A minibinder against a haloacid dehalogenase-like hydrolase domain-containing protein

The starting design was a 68-residue minibinder that laid its beta sheet against a haloacid dehalogenase-like hydrolase domain-containing protein from land plants (Embryophyta). All structures and effects on binding described here were computed, and none has been tested experimentally.

Target sequence: MRNSLAGAVLPIRRLAIMATAGANSHAKPPLKGIVFDMDGTLTVPCIDFQLMYKRTLGEDHPDVVNNSPIDILHEISSWSPDKQVRAYAIITEIEKEAHGKLQIMPGAKEVCSFLDVRRIRRGLITRNVKDSVDYFHSRFGLKAFAPALSREFTPYKPSPAPLLHICDVWGMSPSQVMMVGDSASDDIVCGNRAGALTCLLDESGRYETGSLPDEQTPTHKIQSFYDIISILDNYDLQSAETG

Starting design: MEEYTLEEFDPADHPDFPDADAAYFLKVGDHFGFLFIKDGKFYLVDLRIGKPPKEFDSLDEAIDFLLQ

A model of the two together, with the target as the first chain:
Amino acid sequence: MRNSLAGAVLPIRRLAIMATAGANSHAKPPLKGIVFDMDGTLTVPCIDFQLMYKRTLGEDHPDVVNNSPIDILHEISSWSPDKQVRAYAIITEIEKEAHGKLQIMPGAKEVCSFLDVRRIRRGLITRNVKDSVDYFHSRFGLKAFAPALSREFTPYKPSPAPLLHICDVWGMSPSQVMMVGDSASDDIVCGNRAGALTCLLDESGRYETGSLPDEQTPTHKIQSFYDIISILDNYDLQSAETG
Amino acid sequence: MEEYTLEEFDPADHPDFPDADAAYFLKVGDHFGFLFIKDGKFYLVDLRIGKPPKEFDSLDEAIDFLLQ
């Protein structure tokens, strides 16, 4: 009976170590919260960016023709107000069309469950619009990321402002918060500028180890969202207290 | 002797098995899982592969599976 777990017999050949507060945390740095990017991090990439660029920049634009990297929001920021309105309408339409193809990133539900059972706060920062964040939450039935900051929060990534805002809402030092994302120039820069820990999700292996500029160099680099639990095991996870 | 760590949590906090009799975060070395107990059976979710809970008759069997 003393060797039972909810009435089940415990294995004799294995040693149970029940978790106790602070027993494993003496040498580990604290972590109080984690913030995620949405597209390509919490969700599988599904936005038709080539169509977006063709319709906003034109089929003959050199970066469209050459399939070069494009930061569309930066590209249109210098356009006249009327052109910006039309470009944002196109961008929003294509982002909304992607809703029908939206898939949760493998590992995201498990990591969220892990954080929630430990009462670790989790937030979201995206350059997508609020409607897409609302759709994400309704589509997958996840407990809401709080705060969840969308493109309407300005300045957006790679500015540290949205991450610093979340830290302020939580009453946490940025040094005790981790920013997780799939873009070194966007998510990792945002986190590094805020003074946060950073985790780069690089499923495709597009980033060579040691090749990133200092500001784009993450604290951790992983190839699977499932690896986040292993990363978090290196920290003293400090649960949120509620008043 | 292999060591394992259990940290209990409220099964209502997990969407896949809210009516379990007990729920634990299970760590064995660098392997992680959710372990649920219901009606004397063990159900394991391996947190590295994200599959539905798998049923076992004993904790030993669940740990053996997790270590594969």

The binder's first strand paired with the target's backbone at Leu15, Ile17 and Ala19. Binder Phe9, Phe25 and Phe34 covered a target helix bearing Phe114 and Val117, while binder Phe32 and Leu47 met target Ile229 on another helix. Salt bridges joined binder Glu7, Asp13 and Lys27 to target Arg118, Arg119 and Asp233, respectively. On the binder's helix, Asp60 and Asp64 paired with target Arg13 and Arg14.

Round 1 introduced Val45Lys/Arg48Ser/Ile49Asn. Val45, on the fourth strand, had no lasting target contact. In the following loop, Arg48 grazed target Tyr226 and Ile49 made a backbone hydrogen bond to it. The set was predicted to boost binding greatly and became the running best. Lys45 formed a salt bridge with target Glu110, Ser48 brushed target Tyr226, and Asn49 lightly touched both. The new charge pair was a plausible source of the gain, though its share could not be separated from the loop changes.

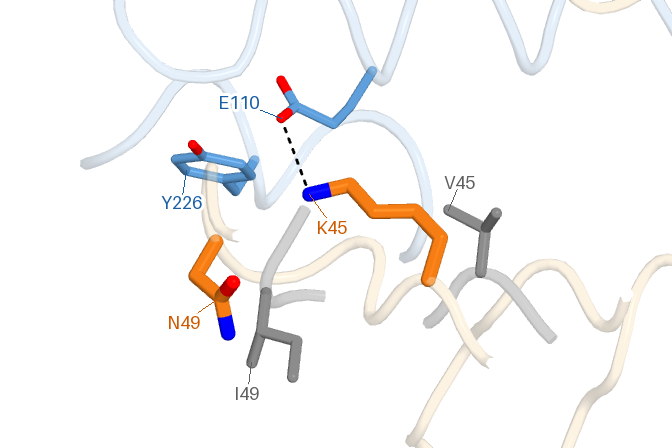
Ile49Asn and Val45Lys beside target Glu110 and Tyr226, with old side chains in gray, new ones in orange and target residues in blue. Throughout, dashed lines are the polar contacts of just the one model drawn; the discussion ignores those that don't recur across predictions.

Round 2 tried Lys27Arg/Phe32Gly/Gly50Asn. Lys27 had paired with target Asp233, Phe32 on the third strand had rested on target Ile229, Ser230 and Asp233, and Gly50 had a backbone hydrogen bond to target Tyr226. The variant was far less likely to bind, by the model, and could not be placed reliably. Glycine removes the aromatic ring and tends to weaken strands, which may have contributed alongside the other substitutions.

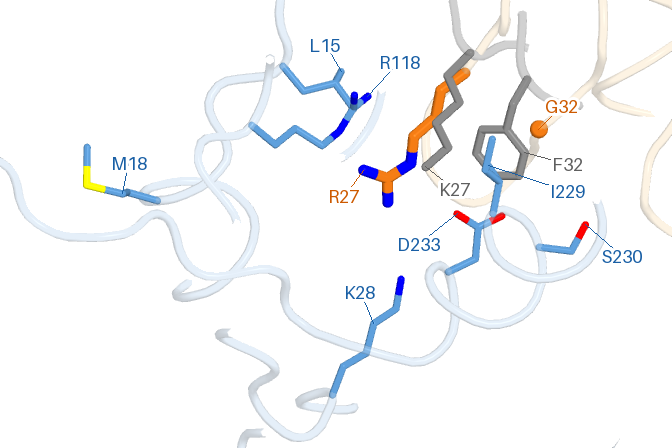
Lys27Arg and Phe32Gly, with target residues including Ile229, Ser230 and Asp233.

Phe25Gln/Leu47Lys/Ser48Phe followed in round 3. Phe25, on the second strand, had lain against target Phe114 and Arg118, Leu47 against target Glu110 and Ile229, and Ser48 at the edge of target Tyr226. The combination was expected to hurt. The binder adopted a different pose, with Gln25 hydrogen bonding to the target backbone at Asn192 and Arg193, Phe48 meeting target Met172, Ser173 and Pro174, and Lys47 lacking a steady partner. Making two hydrophobic contact residues polar probably made the original site less favorable.

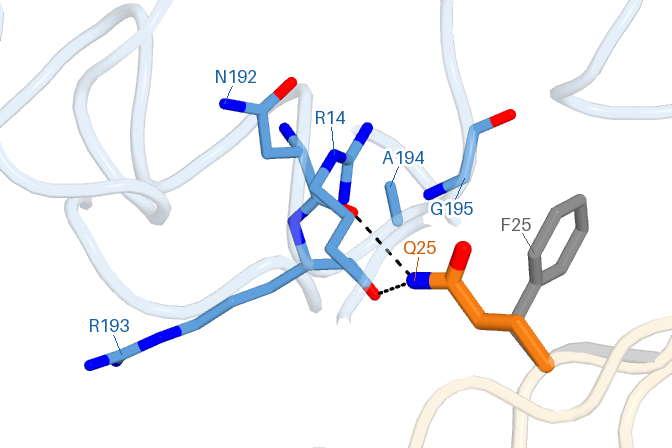
Phe25Gln near target Asn192 and Arg193, with the old binder laid onto the new pose.

In round 4, Tyr24Phe removed the hydroxyl from a second-strand residue that just reached target Leu5. It was predicted to diminish binding. Phe24 held no consistent contact and the pose shifted. The hydroxyl may have helped seat the binder, but so faint a contact explained little.

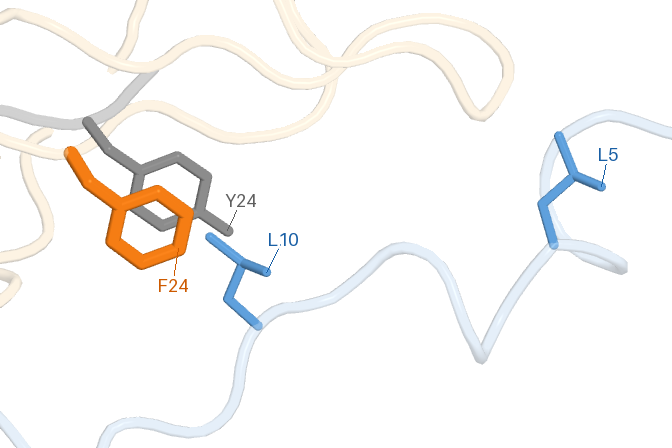
Tyr24Phe with target Leu5 and Leu10.

Round 5 combined Ala22Val/Lys45Tyr/Ser48Arg. Ala22, on the second strand, had no regular partner, Lys45 had bridged to target Glu110, and Ser48 had skimmed target Tyr226. The result was expected to be a weaker binder. Val22 picked up target Ala6 and Arg48 remained marginal, while Tyr45 lost hold of the target. The missing salt bridge was a likely cost, although it was not tested alone.

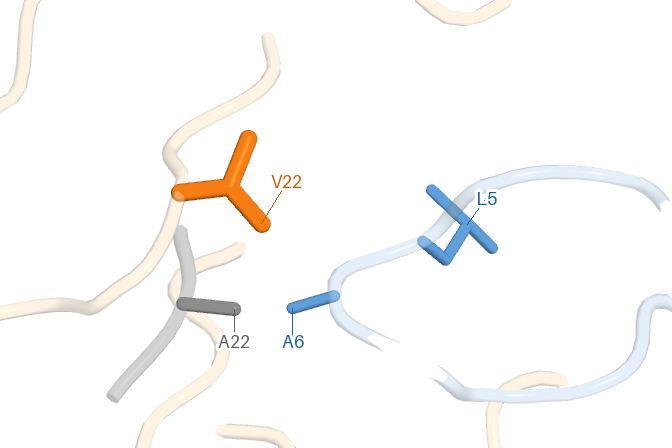
Ala22Val with target Leu5 and Ala6.

Round 6 made the single substitution Phe32Leu, replacing the ring that spanned target Ile229, Ser230 and Asp233. This was predicted to be damaging. Leu32 reached only target Ile229, and binder Lys27 stopped packing against target Asp233. Contacts gained elsewhere, with target Pro11, Arg14 and Ala19, did not compensate. Hydrophobicity alone seemed insufficient here, perhaps because a broad, flat ring covers more of the helix than a branched side chain.

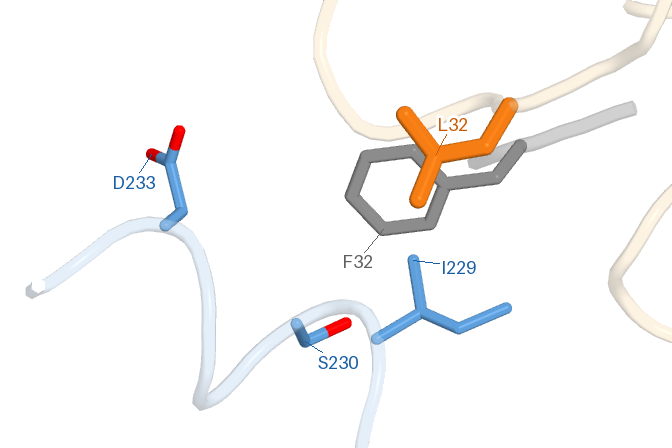
Phe32Leu against target Ile229, Ser230 and Asp233.

Round 7 applied the same exchange, Phe9Leu, to a loop residue that sat on target Val117. Predicted binding fell sharply, and no dependable pose emerged. New contacts therefore could not be read, but leucine may have been too small to fill the space beside the valine or to support the binder's loop.

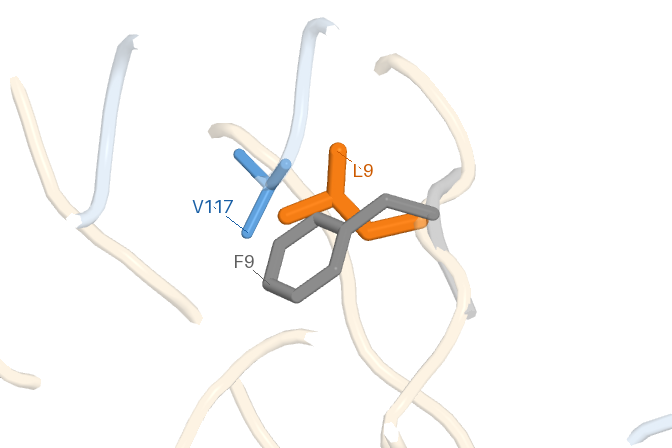
Phe9Leu near target Val117, with the variant laid onto the earlier design's pose.

Round 8 reversed a charge with Lys51Glu, at a loop position without a persistent target contact. The substitution was expected to help greatly and joined the running best. Glu51 had no steady partner either, so contacts did not explain the gain. One possibility was longer-range electrostatics, since a more negative binder could suit a site rich in arginines.

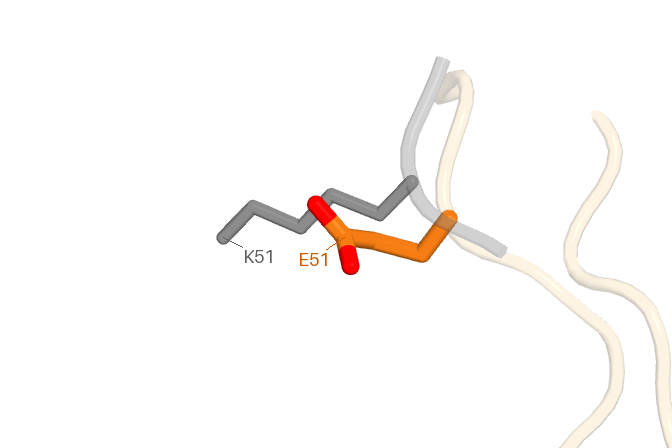
Lys51Glu, with no target residue close enough to be drawn.

Ala23Gly, in round 9, altered a second-strand residue that did not steadily engage the target. By the model, this design was less likely to bind. Gly23 also stayed out of contact, although other binder residues gained packing against target Leu5, Arg14 and Ser113. The cost may have been internal, as glycine makes a strand more flexible.

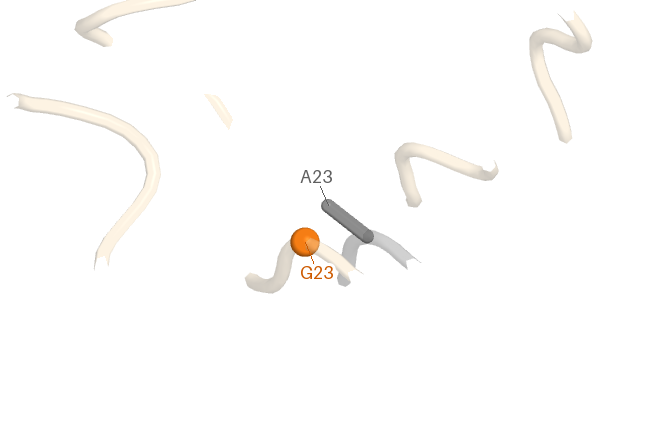
Ala23Gly, with no target residue within drawing range.

Round 10 tested Thr5Ile on the first strand, where threonine had lightly touched target Ile17. The change was expected to hurt. Ile5 did pack against that isoleucine, so the contacts offered no explanation. An added hydrophobic contact did not by itself make a better design.

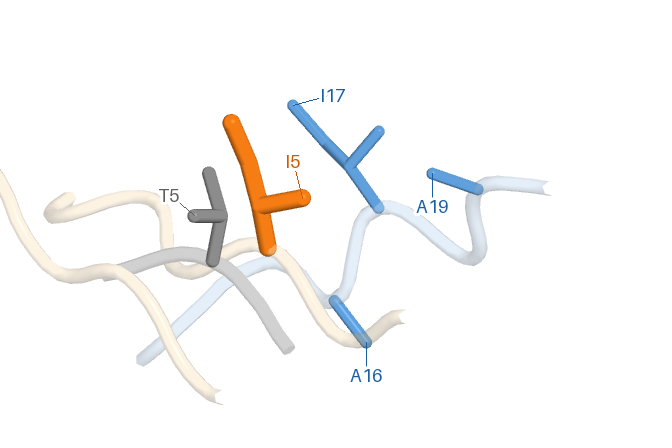
Thr5Ile with target Ala16, Ile17 and Ala19.

In round 11, Asn49Tyr replaced the loop residue that brushed target Glu110 and Tyr226. It was predicted to be severely damaging, and the binder's placement became uncertain. A bulky ring may not have fitted there, or the loop may have needed the turn geometry that asparagine readily adopts.

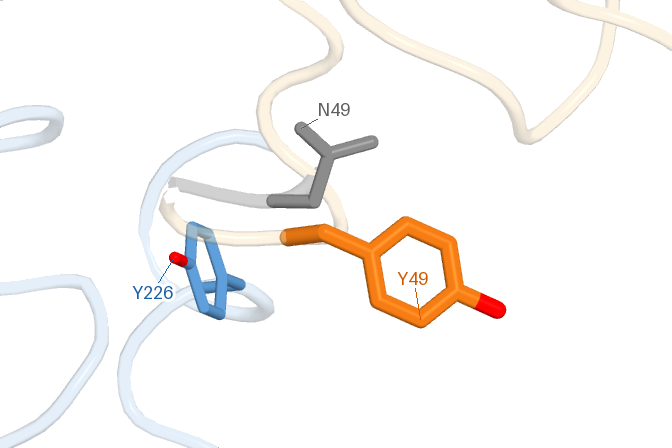
Asn49Tyr beside target Tyr226.

Round 12 brought together Tyr4Arg/Ala22Tyr/Phe32Met. Tyr4, on the first strand, had leaned on target Arg14, Ala22 had no stable contact, and Phe32 had covered target Ile229, Ser230 and Asp233. A much weaker binder was expected. In a shifted pose, Arg4 only grazed target Ala19, Tyr22 found no partner, and Met32 kept target Ile229 and Asp233 but lost Ser230. Binder Leu6 gained target Ile12. Losing two interface rings and placing a positive charge near target Arg14 could each have contributed.

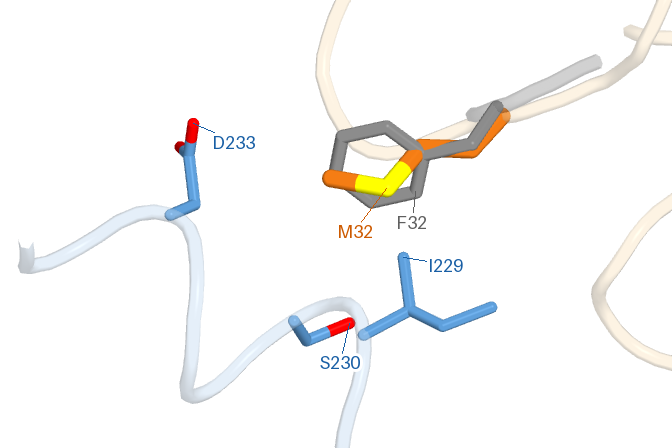
Phe32Met against target Ile229, Ser230 and Asp233.

Round 13 tried Asn49Thr, again at the fringe of target Glu110 and Tyr226. This was predicted to diminish binding. Thr49 kept the same light contacts, which left the loss unexplained at the interface. Taken with the tyrosine result, it suggested that asparagine suited the shape of the loop.

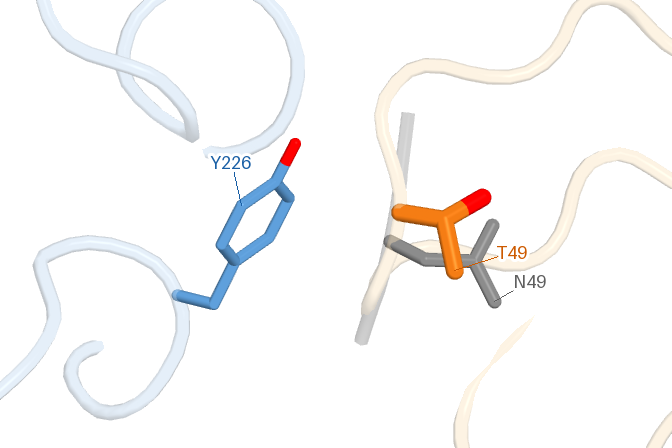
Asn49Thr beside target Tyr226.

Round 14 changed the neighboring residue with Ser48Asn, where serine had made glancing contact with target Tyr226. The model rated the variant less likely to bind. Asn48 touched the tyrosine just as faintly, so any advantage of serine may have come from how its small side chain fitted the loop.

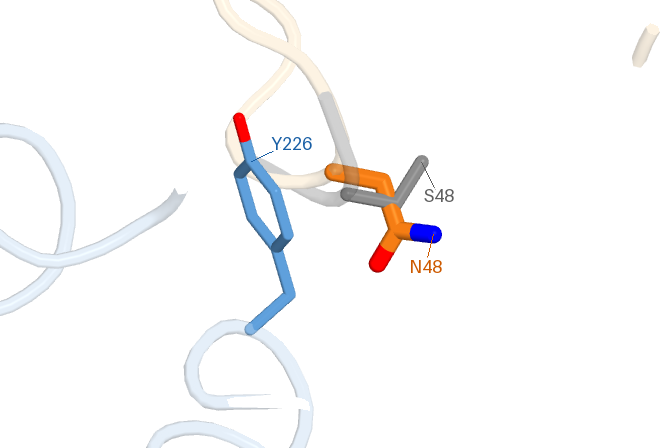
Ser48Asn beside target Tyr226.

Round 15 introduced Phe32Ile/Ile37Glu/Asp60Tyr. Phe32 had lain across target Ile229, Ser230 and Asp233, Ile37 on the same strand had just reached target Leu10, and Asp60 had paired with target Arg13. The set was expected to hurt badly. Ile32 scarcely met target Ile229, and neither Glu37 nor Tyr60 held a contact. The pose shifted, and binder Asp13 and Phe34 lost their packing on target Val117 and Phe114, respectively. Removing both a ring and a salt bridge may have unsettled the wider interface.

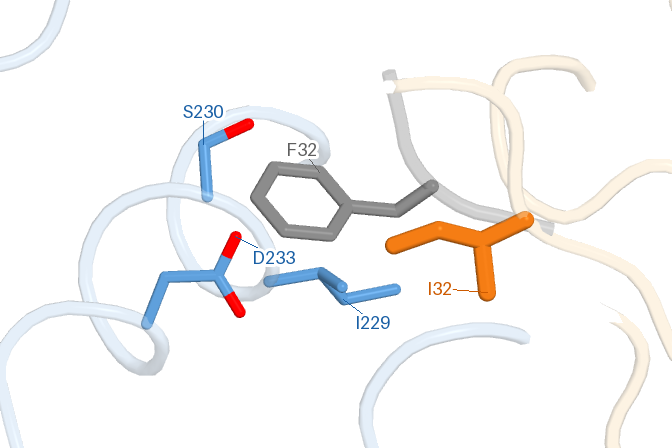
Phe32Ile with target Ile229, Ser230 and Asp233.

Round 16 made Asp60Val alone, at the helix position that bridged to target Arg13. It was predicted to be damaging. Val60 made no sustained contact and the binder moved. Neither valine nor tyrosine can pair with arginine as a carboxylate does, so the acid probably helped anchor the binder's helix.

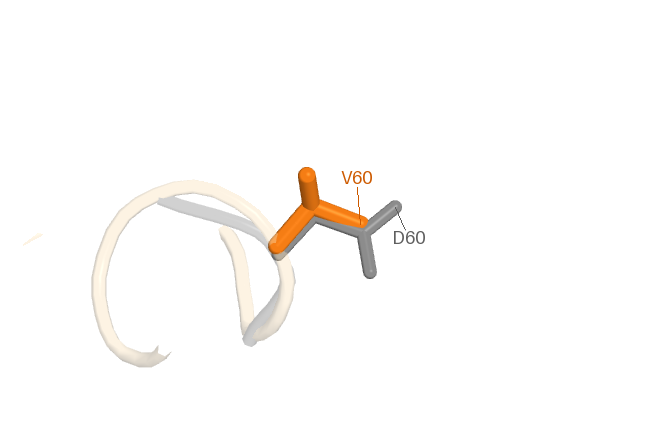
Asp60Val, with the old binder laid onto the new pose and no target residue near enough to draw.

In round 17, Glu7Lys reversed the charge of the first-strand residue paired with target Arg118. The design was far less likely to bind, by the model, and had no trustworthy pose. The likeliest reason was that an attraction to the arginine had become a repulsion.

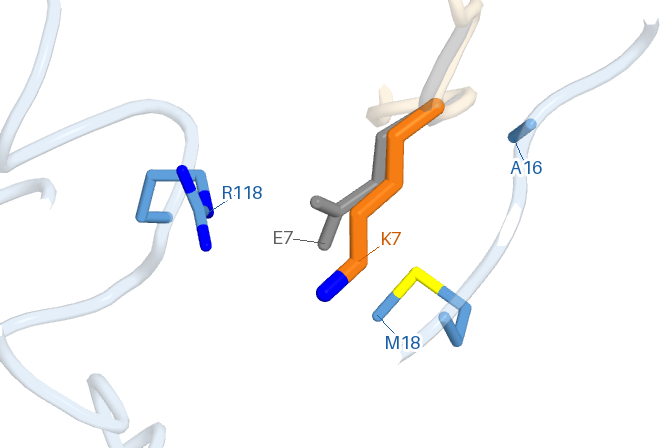
Glu7Lys near target Ala16, Met18 and Arg118, with the variant laid onto the earlier design's pose.

Round 18 tested His14Ser, in a loop where histidine had rested against target Val117. The substitution was predicted to be advantageous and was kept. Ser14 only brushed target Ser113 and Val117, while binder Phe25 gained packing against target Arg118. The smaller side chain may have let the sheet settle better on that helix.

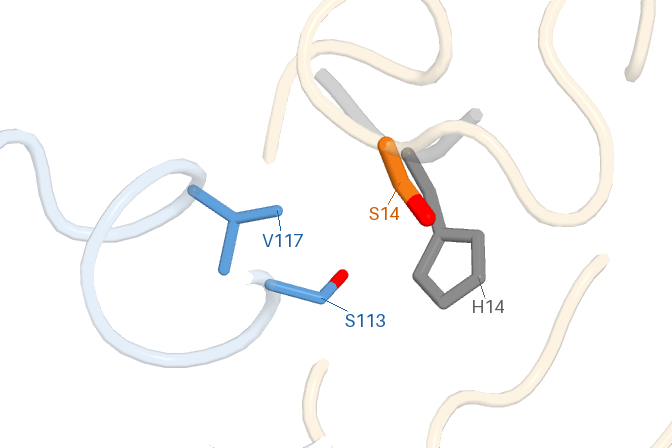
His14Ser with target Ser113 and Val117.

The best design overall carried His14Ser/Val45Lys/Arg48Ser/Ile49Asn/Lys51Glu, from rounds 1, 8 and 18. It was expected to be a much stronger binder than the starting design, and its interface was modeled with confidence.

Final design: MEEYTLEEFDPADSPDFPDADAAYFLKVGDHFGFLFIKDGKFYLKDLSNGEPPKEFDSLDEAIDFLLQ

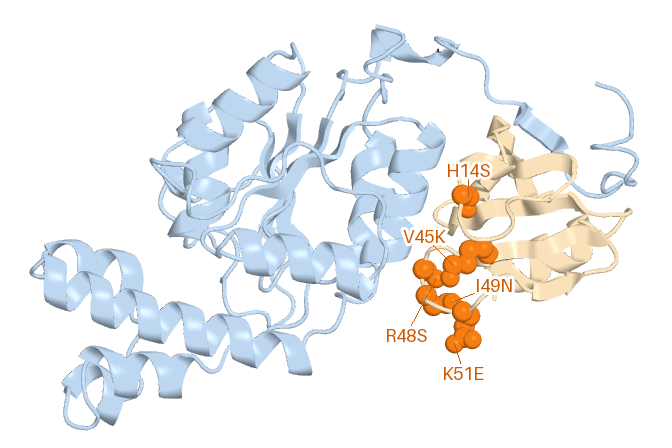
The whole final complex, with the target in pale blue, the binder in pale orange and side chains that differ from the start as orange spheres.

For this target, the predictions favored an aromatic binder face surrounded by matched charges. Phenylalanine beat leucine at binder position 9, over target Val117, and at position 32, over target Ile229, Ser230 and Asp233. Binder Tyr4, Phe25, Phe34 and Leu47 supplied further packing, though none was changed alone. Acids were preferred at binder position 7, facing target Arg118, and position 60, facing target Arg13 and Arg14. The best model also paired binder Asp13 with target Arg119, and binder Lys27 and Lys45 with target Asp233 and Glu110, without their separate contributions being established.

Around the binder's rim, the predictions favored serine at positions 14 and 48, asparagine at 49 and glutamate at 51, along with keeping Thr5, Ala23 and Tyr24. They weighed against trading away the interface rings, putting glycine into the sheet, placing a bulky side chain at position 49, and neutralizing or reversing the acids that faced the target's arginines.